Target sequence (yeast cell wall synthesis Kre9/Knh1-like N-terminal domain-containing protein, Mycosphaerellaceae; possibly one domain of it): MQLQLLLLGTLSLVSAYTKPQANPTWNALRLPDLTHPVTKGKPFTVTWDGTPKKVDGVTVSLVLCRGNSNTCKVDDKALVEKVPASQKSWTWNVPCDLKPGTAKTDSGYGMLVIVDGTGEFQYSTQFSVLDNAEGCKKKAMEYRA

Starting minibinder sequence, 70 residues: DKEKIEKLLEKMEKAQERGDDEKARKYLEEMKKIFASISSDVSEEDLLQMGLMVNDAENLFEMYMRRRRQ

Backbone model:
């Protein structure tokens, strides 16, 4: 049946986060930031403040933006969705296929914390992704084992 | 307007590097005024990018002010 294929054709089982609105809130995403880079292949604890204050019962998605802030492209897929906003942190296992980059350049990164449903968001400062060829080599070997 | 915000962000960063917090604050406030005044005619993508730049600038300013109070 075509309707059943449409349900399966939501093969876009890919969860979609709420697109950020153009009116950002100003309570900062705390980390990462310009002076706290992340390293590929290592965990990093993302942190944010809980304001503005309807965060009880509210969830957020964390999404990368690639490039300098004036040209960055918001990723189509979130790093994580539906994290309780009141949790104020989430540990990101930085993937080894993330391209290293330098904050404040075209290779830099930003992070958005986006309220699910409304699209209200906060943005980190630009942050760098540090290379970790040795650590990521170890992880590749573990996966093959 | 996007270009104006870009240049103000650069000026603010340079002011912070030399410790001129008052000029940095003035540049930030100017960016916020420009952003607040343009919400009607600009593509959604450009508006988002300008909002990201202003949010980046505000977060950067707060980060530097926090460090200087230590």
């Amino acid at each position: 049946m075509q309707l059943q294929l449409l349900l399966l054709g939501t093969l876009s089982l890919v969860s979609a986060y709420t697109k950020p609105q153009a009116n950002p809130t100003w309570n900062a995403l705390r980390l990462p930031d310009l002076t706290h880079p992340v390293t590929k292949g290592k965990p990093f604890t993302v942190t944010w403040d809980g304001t503005p204050k309807k965060v009880d019962g509210v969830t957020v998605s964390l999404v990368l933006c690639r490039g300098n802030s004036n040209t960055c492209k918001v990723d189509d897929k979130a790093l994580v969705e539906k994290v309780p906003a009141s949790q104020k942190s989430w540990t990101w296992n930085v993937p080894c296929d993330l391209k290293p980059g330098t904050a404040k350049t075209d290779s830099g990164y930003g992070m958005l914390v986006i309220v699910d449903g409304t699209g209200e968001f906060q943005y980190s400062t630009q942050f760098s992704v540090l290379d970790n060829a040795e650590g990521c080599k170890k992880k590749a070997m573990e996966y093959r084992a | 307007d996007k270009e104006k915000i870009e240049k103000l962000l650069e000026k603010m960063e340079k002011a912070q590097e030399r410790g001129d917090d008052e000029k940095a604050r003035k540049y930030l406030e100017e960016m916020k005024k420009i952003f607040a005044s343009i919400s009607s005619d600009v593509s959604e993508e450009d508006l988002l990018q300008m909002g990201l730049m202003v949010n980046d600038a505000e977060n950067l300013f707060e980060m530097y002010m926090r460090r200087r109070r230590q």

All structures and binding effects described here were computed, and none was measured.

The target site combined a strand surface, including Cys65, Leu112, Phe121, Gln122 and Tyr123, with surrounding loops. These loops contributed Pro20 to Thr25, Ala28 to Arg30, Asp33 to Thr35, Ser69 to Val74, Lys104 and Ser124 to Gln126. The site therefore offered a nonpolar center with a largely polar rim and several basic residues.

In the starting model, helix 3 of the binder covered most of this surface. Binder Leu48 and Leu52 packed on the center, and Leu60 and Met63 lay near target Leu34. Binder Gln49, Asp56 and Asn59 hydrogen-bonded to the rim. Helix 1 added a hydrogen bond from Glu6 to target Asn70 and a salt bridge from Glu13 to target Lys104. Each substitution below was made on the reference, meaning the best design so far.

Trial 1: Gln49→Met

This substitution in helix 3 was expected to give a weaker binder, so the starting design remained the reference. Gln49 had packed on target Thr71 and hydrogen-bonded to the backbone of Cys72. The model did not place the Met49 variant reliably. Methionine is similar in length but cannot replace the amide's hydrogen bond, which may explain the loss.

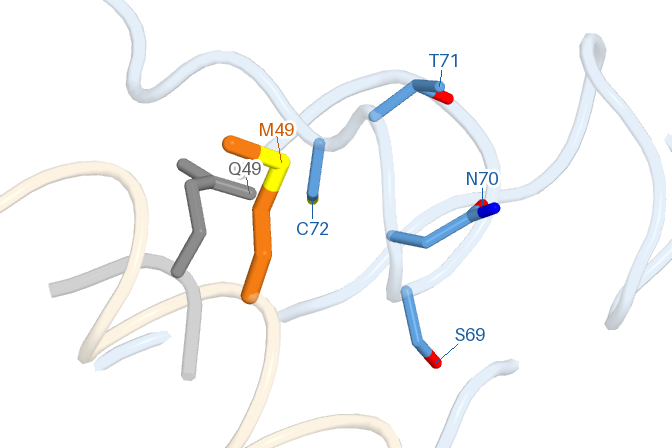
Gln49→Met, with target residues Ser69, Asn70, Thr71 and Cys72; the old side chain is gray, the new one orange and the target blue. In every panel, a dashed line is a polar contact in that particular model; a bond that most other predictions lack is treated as absent in the text.

Trial 2: Glu45→Arg

The Arg45 variant was expected to be a weaker binder than the reference, which was kept. Glu45, in helix 3, had made only slight contact with target Lys73. No dependable arrangement was predicted for the variant. Placing a positive charge near a lysine was probably unfavorable.

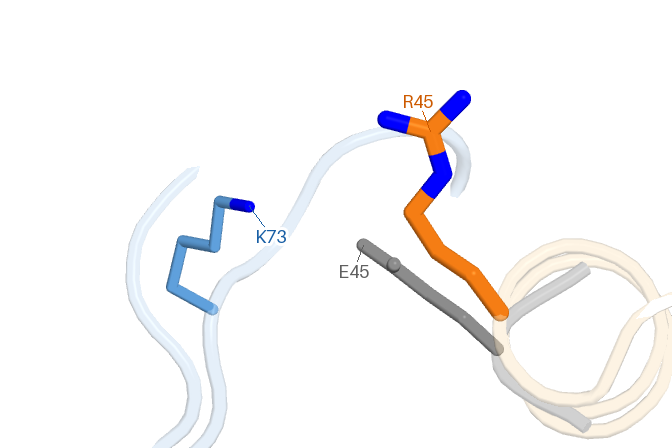
Glu45→Arg, superposed on the reference pose, near target Lys73.

Trial 3: Asn55→Glu

With Glu55 in helix 3, the design was expected to be a weaker binder, and the reference stood. Asn55 had packed on target Pro24 and Tyr123. The variant's placement was too uncertain to read its new contacts. The larger, charged side chain may have suited this packed position poorly.

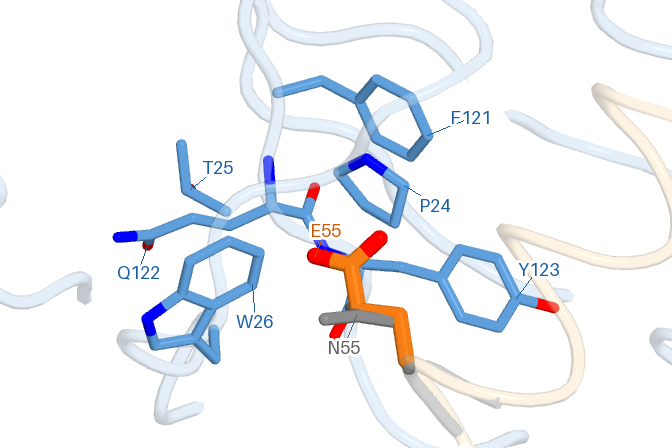
Asn55→Glu, superposed on the reference pose, with target residues Pro24, Gln122 and Tyr123 among those drawn.

Trial 4: Met63→Asn

Toward the end of helix 3, this substitution was expected to produce a weaker binder and was not carried forward. Met63 had packed on target Asp33 and Leu34. The prediction gave no trustworthy pose for Asn63. A shorter, polar side chain probably offered less nonpolar contact with Leu34.

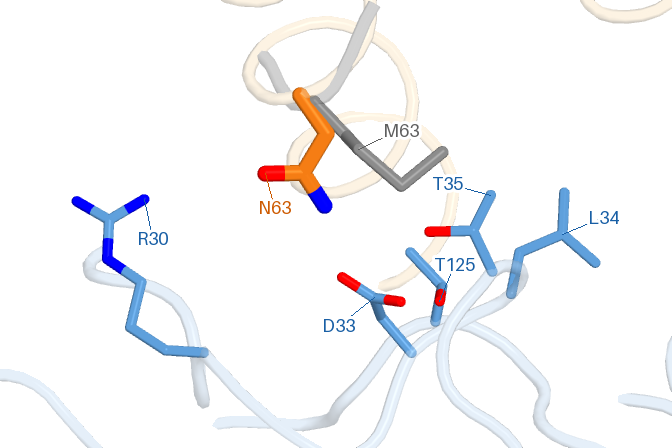
Met63→Asn, superposed on the reference pose, with target residues Asp33 and Leu34 among those drawn.

Trial 5: Gln49→Asp

Asp49 was also expected to make a weaker binder than the reference, which again stayed in place. The contacts at stake were those of Gln49 with target Thr71 and the Cys72 backbone. The variant could not be positioned with confidence. Aspartate is shorter than glutamine and charged, so it may have been unable to replace those contacts.

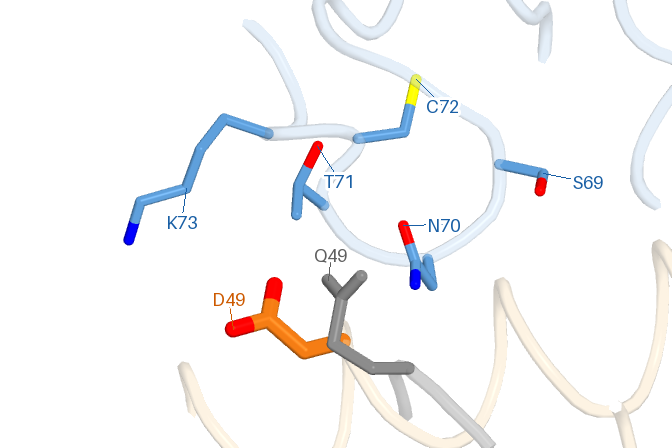
Gln49→Asp, with target residues Asn70, Thr71 and Cys72 among those drawn.

Trial 6: Leu48→Met

This variant was expected to bind about as well as the reference, which was retained. Leu48, in helix 3, had packed on target Pro20 and Phe121. Met48 kept both contacts and added Val74 and Leu112. Elsewhere, binder Asn59 gained packing on Thr125, while Asp56 lost packing on Ser69 and Met63 lost packing on Asp33. Exchanging one nonpolar side chain for another probably preserved the character of the contact.

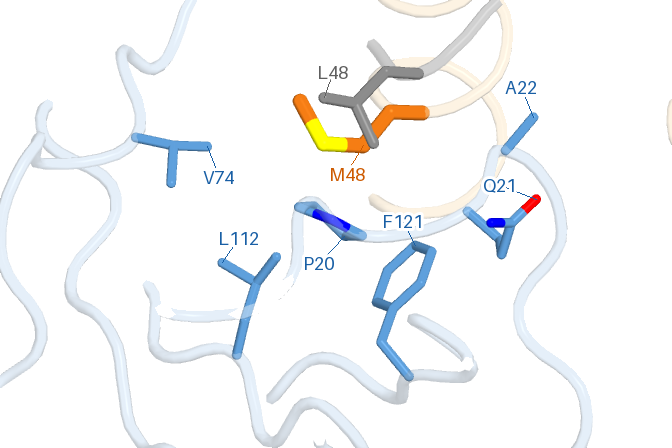
Leu48→Met, with target residues Pro20, Val74, Leu112 and Phe121 among those drawn.

Trial 7: Gly51→Gln

The Gln51 design was expected to be a stronger binder and became the new reference. Gly51, in helix 3, had only brushed target Ala22. Gln51 instead packed on target Phe121. Glycine has no side chain to offer, so the added contact surface was a likely source of the gain.

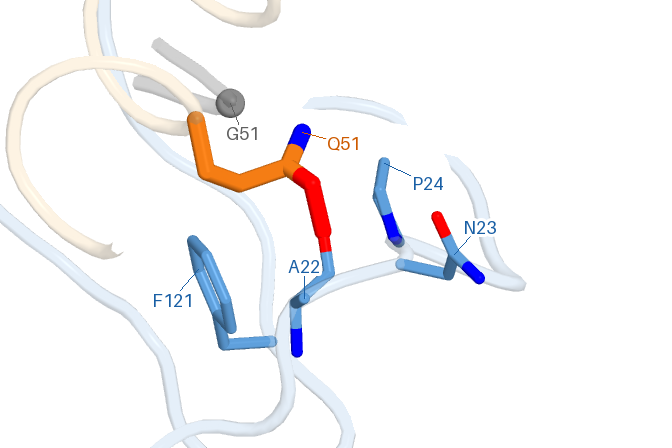
Gly51→Gln, with target residues Ala22, Asn23, Pro24 and Phe121.

Trial 8: Leu60→Asp

Here the variant was expected to be a far weaker binder, leaving the Gln51 design as the reference. Leu60, in helix 3, had packed on target Thr125. With Asp60, the predicted complex was no longer reliable. A small, charged side chain probably could not supply leucine's nonpolar contact.

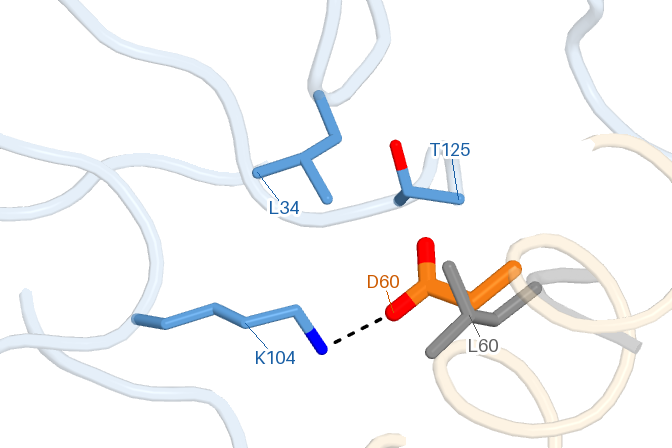
Leu60→Asp, with target residues Leu34, Lys104 and Thr125.

Trial 9: Leu48→Glu

A far weaker binder was expected from Glu48, and the reference did not change. Leu48 had packed on target Pro20 and Phe121. No firm pose emerged for the variant. Unlike the methionine tried earlier, glutamate put a charge against this nonpolar surface, a probable reason for the loss.

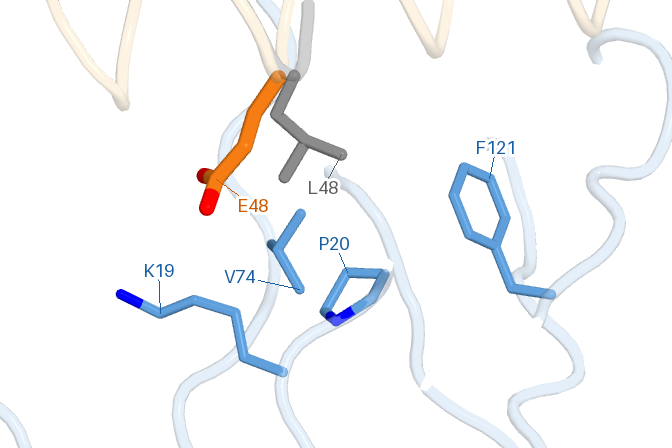
Leu48→Glu, superposed on the reference pose, with target residues Lys19, Pro20, Val74 and Phe121.

Trial 10: Asp56→Glu

The longer acid at position 56 was expected to make a stronger binder, and this design became the reference. Asp56, in helix 3, had hydrogen-bonded to target Ser69 and packed on Tyr123. Glu56 kept both interactions. It also formed a salt bridge with Lys104, packed on Thr125 and hydrogen-bonded to the backbone of Gln126. Binder Asn55 lost its packing on Tyr123. The additional reach of glutamate, with the same charge, plausibly accounted for the gain.

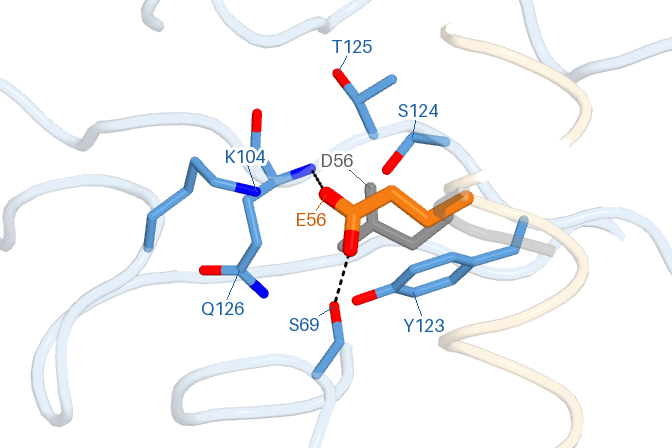
Asp56→Glu, with target residues Ser69, Lys104, Tyr123, Thr125 and Gln126 among those drawn.

Trial 11: Glu13→Asp

Shortening this helix 1 acid was expected to leave binding about the same, so the reference kept Glu13. Both side chains formed a salt bridge with target Lys104. Conserving the negative charge probably explains the similar result.

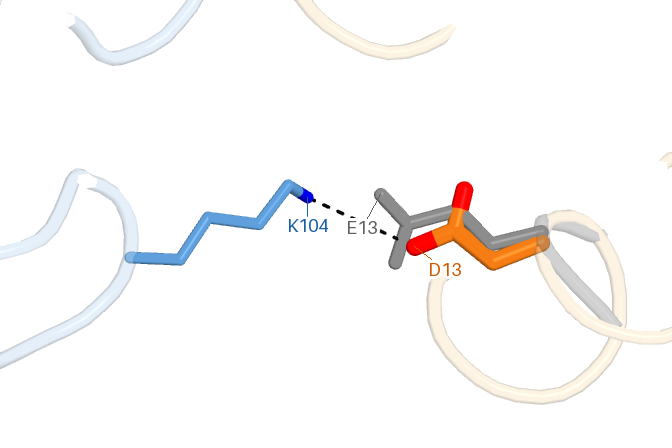
Glu13→Asp, with the old binder superposed on the new pose, near target Lys104.

Trial 12: Leu52→Phe

Phe52 was expected to give a stronger binder and was carried forward into the reference. Leu52, in helix 3, had packed on target Leu112, Phe121 and Tyr123. Phe52 kept these contacts and added Cys65, Cys72 and Val74. Nearby, binder Asn55 gained packing and a hydrogen bond to Gln122, plus a hydrogen bond to the backbone of Tyr123. The larger aromatic ring probably covered more of the nonpolar center.

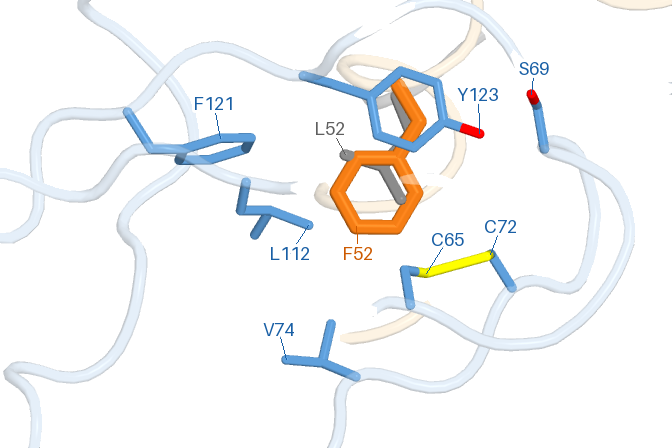
Leu52→Phe, with target residues Cys65, Cys72, Val74, Leu112, Phe121 and Tyr123 among those drawn.

Trial 13: Asn55→Pro

This variant was expected to be a far weaker binder, and the reference retained Asn55. That asparagine had hydrogen-bonded to target Thr25, Gln122 and the Tyr123 backbone, while packing on Gln122 and Tyr123. The proline variant had no reliably predicted pose. Proline lacks the polar side chain and tends to disrupt helices, so either effect could have contributed.

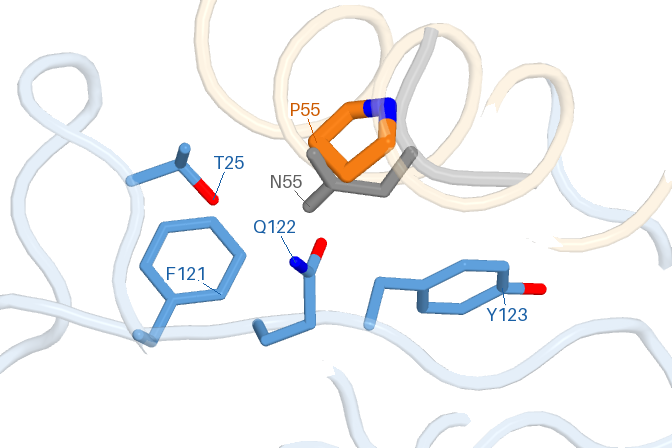
Asn55→Pro, superposed on the reference pose, with target residues Thr25, Phe121, Gln122 and Tyr123.

Trial 14: Phe52→Met

Met52 was expected to make a weaker binder than the reference, which kept Phe52. The methionine still packed on target Cys65, Cys72, Leu112, Phe121 and Tyr123, but lost Val74. Binder Asn55 also lost packing on Gln122, and Leu60 lost packing on Leu34. Without an aromatic ring, the nonpolar contact was probably less complete.

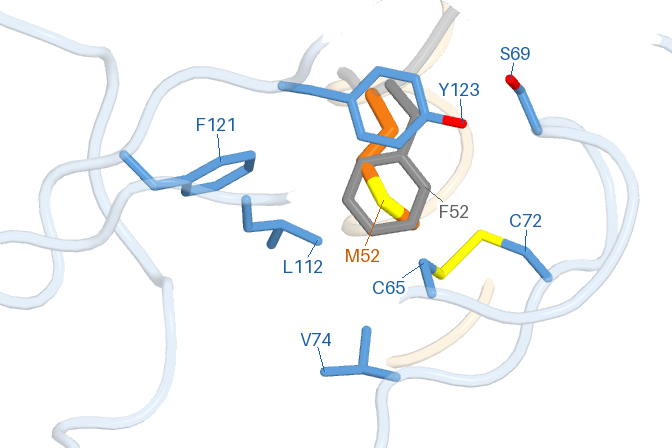
Phe52→Met, with target residues Cys65, Cys72, Val74, Leu112, Phe121 and Tyr123 among those drawn.

Trial 15: Phe35→Tyr

In helix 2, this substitution was expected to yield a weaker binder, so Phe35 remained in the reference. Phe35 had packed on target Asn23, whereas Tyr35 held no steady contact with the target. Binder Gln51 also lost packing on Ala22, and Leu60 lost packing on Leu34. The added hydroxyl may have been poorly accommodated, though the contacts do not establish this.

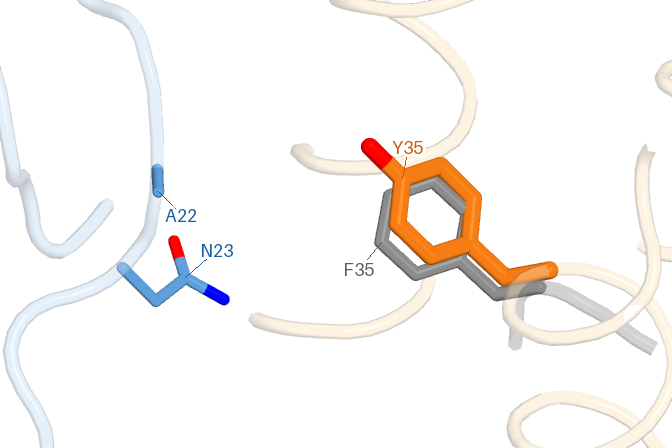
Phe35→Tyr, with target residues Ala22 and Asn23.

Trial 16: Gln49→Ser

Ser49 was expected to make a weaker binder, and the reference was unchanged. Gln49 had packed on target Asn70 and Thr71 and hydrogen-bonded to the backbone of Cys72. Ser49 packed only on Asn70 and hydrogen-bonded to that residue's backbone. Its shorter side chain probably could not maintain the wider set of contacts.

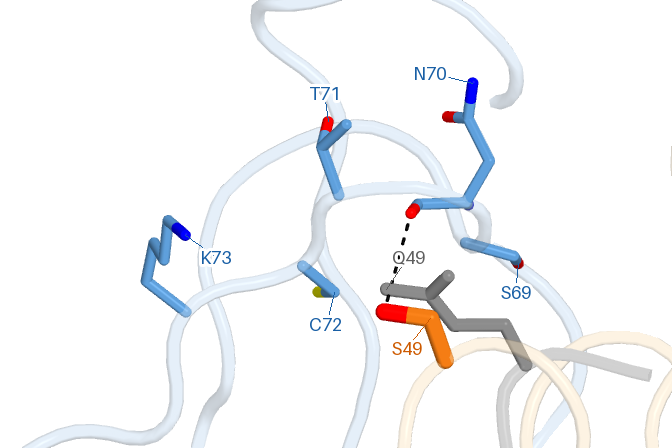
Gln49→Ser, with target residues Asn70, Thr71 and Cys72 among those drawn.

Trial 17: Leu47→Val

The Val47 variant was expected to be a weaker binder and was not adopted. Both Leu47 and Val47, in helix 3, touched target Ala22 only lightly, so the direct contact does not explain the result. The variant's model also lost Asn55's packing and hydrogen bond to Gln122, together with its hydrogen bond to the Tyr123 backbone.

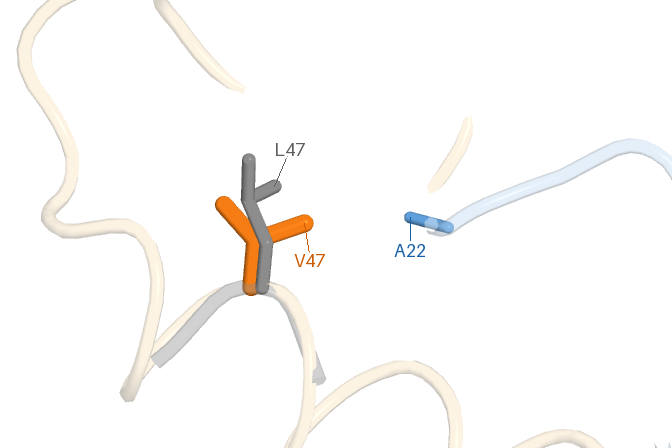
Leu47→Val, near target Ala22.

Trial 18: Leu60→His

His60 was expected to result in a far weaker binder, and the reference kept Leu60. The leucine had packed on target Leu34 and Thr125, but histidine made only marginal contact with Thr125. Binder Asn59 gained packing on Ala28, while Asn55 lost packing on Gln122. The more polar histidine probably replaced leucine's nonpolar contact poorly.

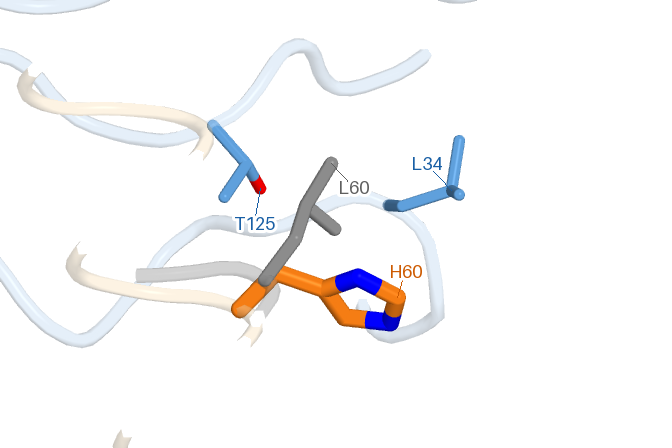
Leu60→His, with target residues Leu34 and Thr125.

Trial 19: Asn59→Leu

Leu59 was expected to make a stronger binder and entered the reference. Asn59, in helix 3, had hydrogen-bonded to the backbone of target Tyr123. Leu59 gave up that bond and packed on Ser124 and Thr125. The added nonpolar contact may have outweighed the lost hydrogen bond.

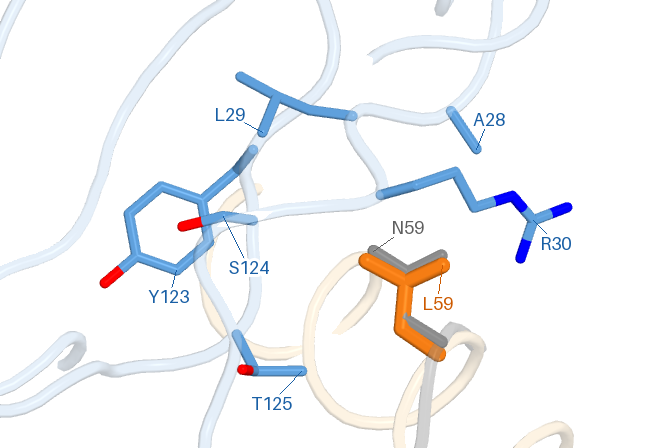
Asn59→Leu, with target residues Tyr123, Ser124 and Thr125 among those drawn.

Final design

The last reference was the best design overall. It carried Gly51→Gln, Asp56→Glu, Leu52→Phe and Asn59→Leu, and was expected to be a far stronger binder than the starting design.

Final minibinder sequence: DKEKIEKLLEKMEKAQERGDDEKARKYLEEMKKIFASISSDVSEEDLLQMQFMVNEAELLFEMYMRRRRQ

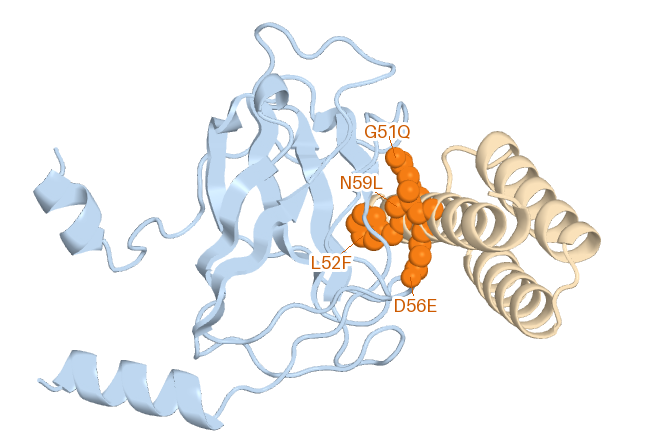
The complete final complex, with the target in pale blue, the binder in pale orange and the side chains that differ from the start as orange spheres.

What this target favors

The predictions favored a nonpolar helix 3 face against the target's center. Position 52 favored phenylalanine over leucine or methionine, packing around Leu112, Phe121 and Tyr123. Position 48 accepted leucine or methionine, but not glutamate. Position 60 favored leucine over aspartate or histidine, and methionine was preferred to asparagine at position 63. Leucine at position 59 was favored over asparagine despite a lost hydrogen bond.

The rim called for more specific polar side chains. Glutamine at position 49 was favored over methionine, aspartate and serine, consistent with a need for both reach and hydrogen bonding near Thr71 and Cys72. Asparagine at position 55 was favored over glutamate and proline. Glutamine at position 51 supplied contact that glycine lacked.

Acidic side chains suited the basic parts of the site. Glutamate was favored over aspartate at position 56, where it reached Lys104, while either acid served at position 13. Arginine at position 45, near Lys73, was disfavored. Binder Arg66 remained close to target Arg30, a possible charge clash that was never tested.

Phenylalanine at position 35 and leucine at position 47 were also favored over the single alternatives tried, although the reasons are less certain. Overall, the predictions advise against charge in the nonpolar center, positive charge beside the target's lysines, and proline at position 55 of the helix.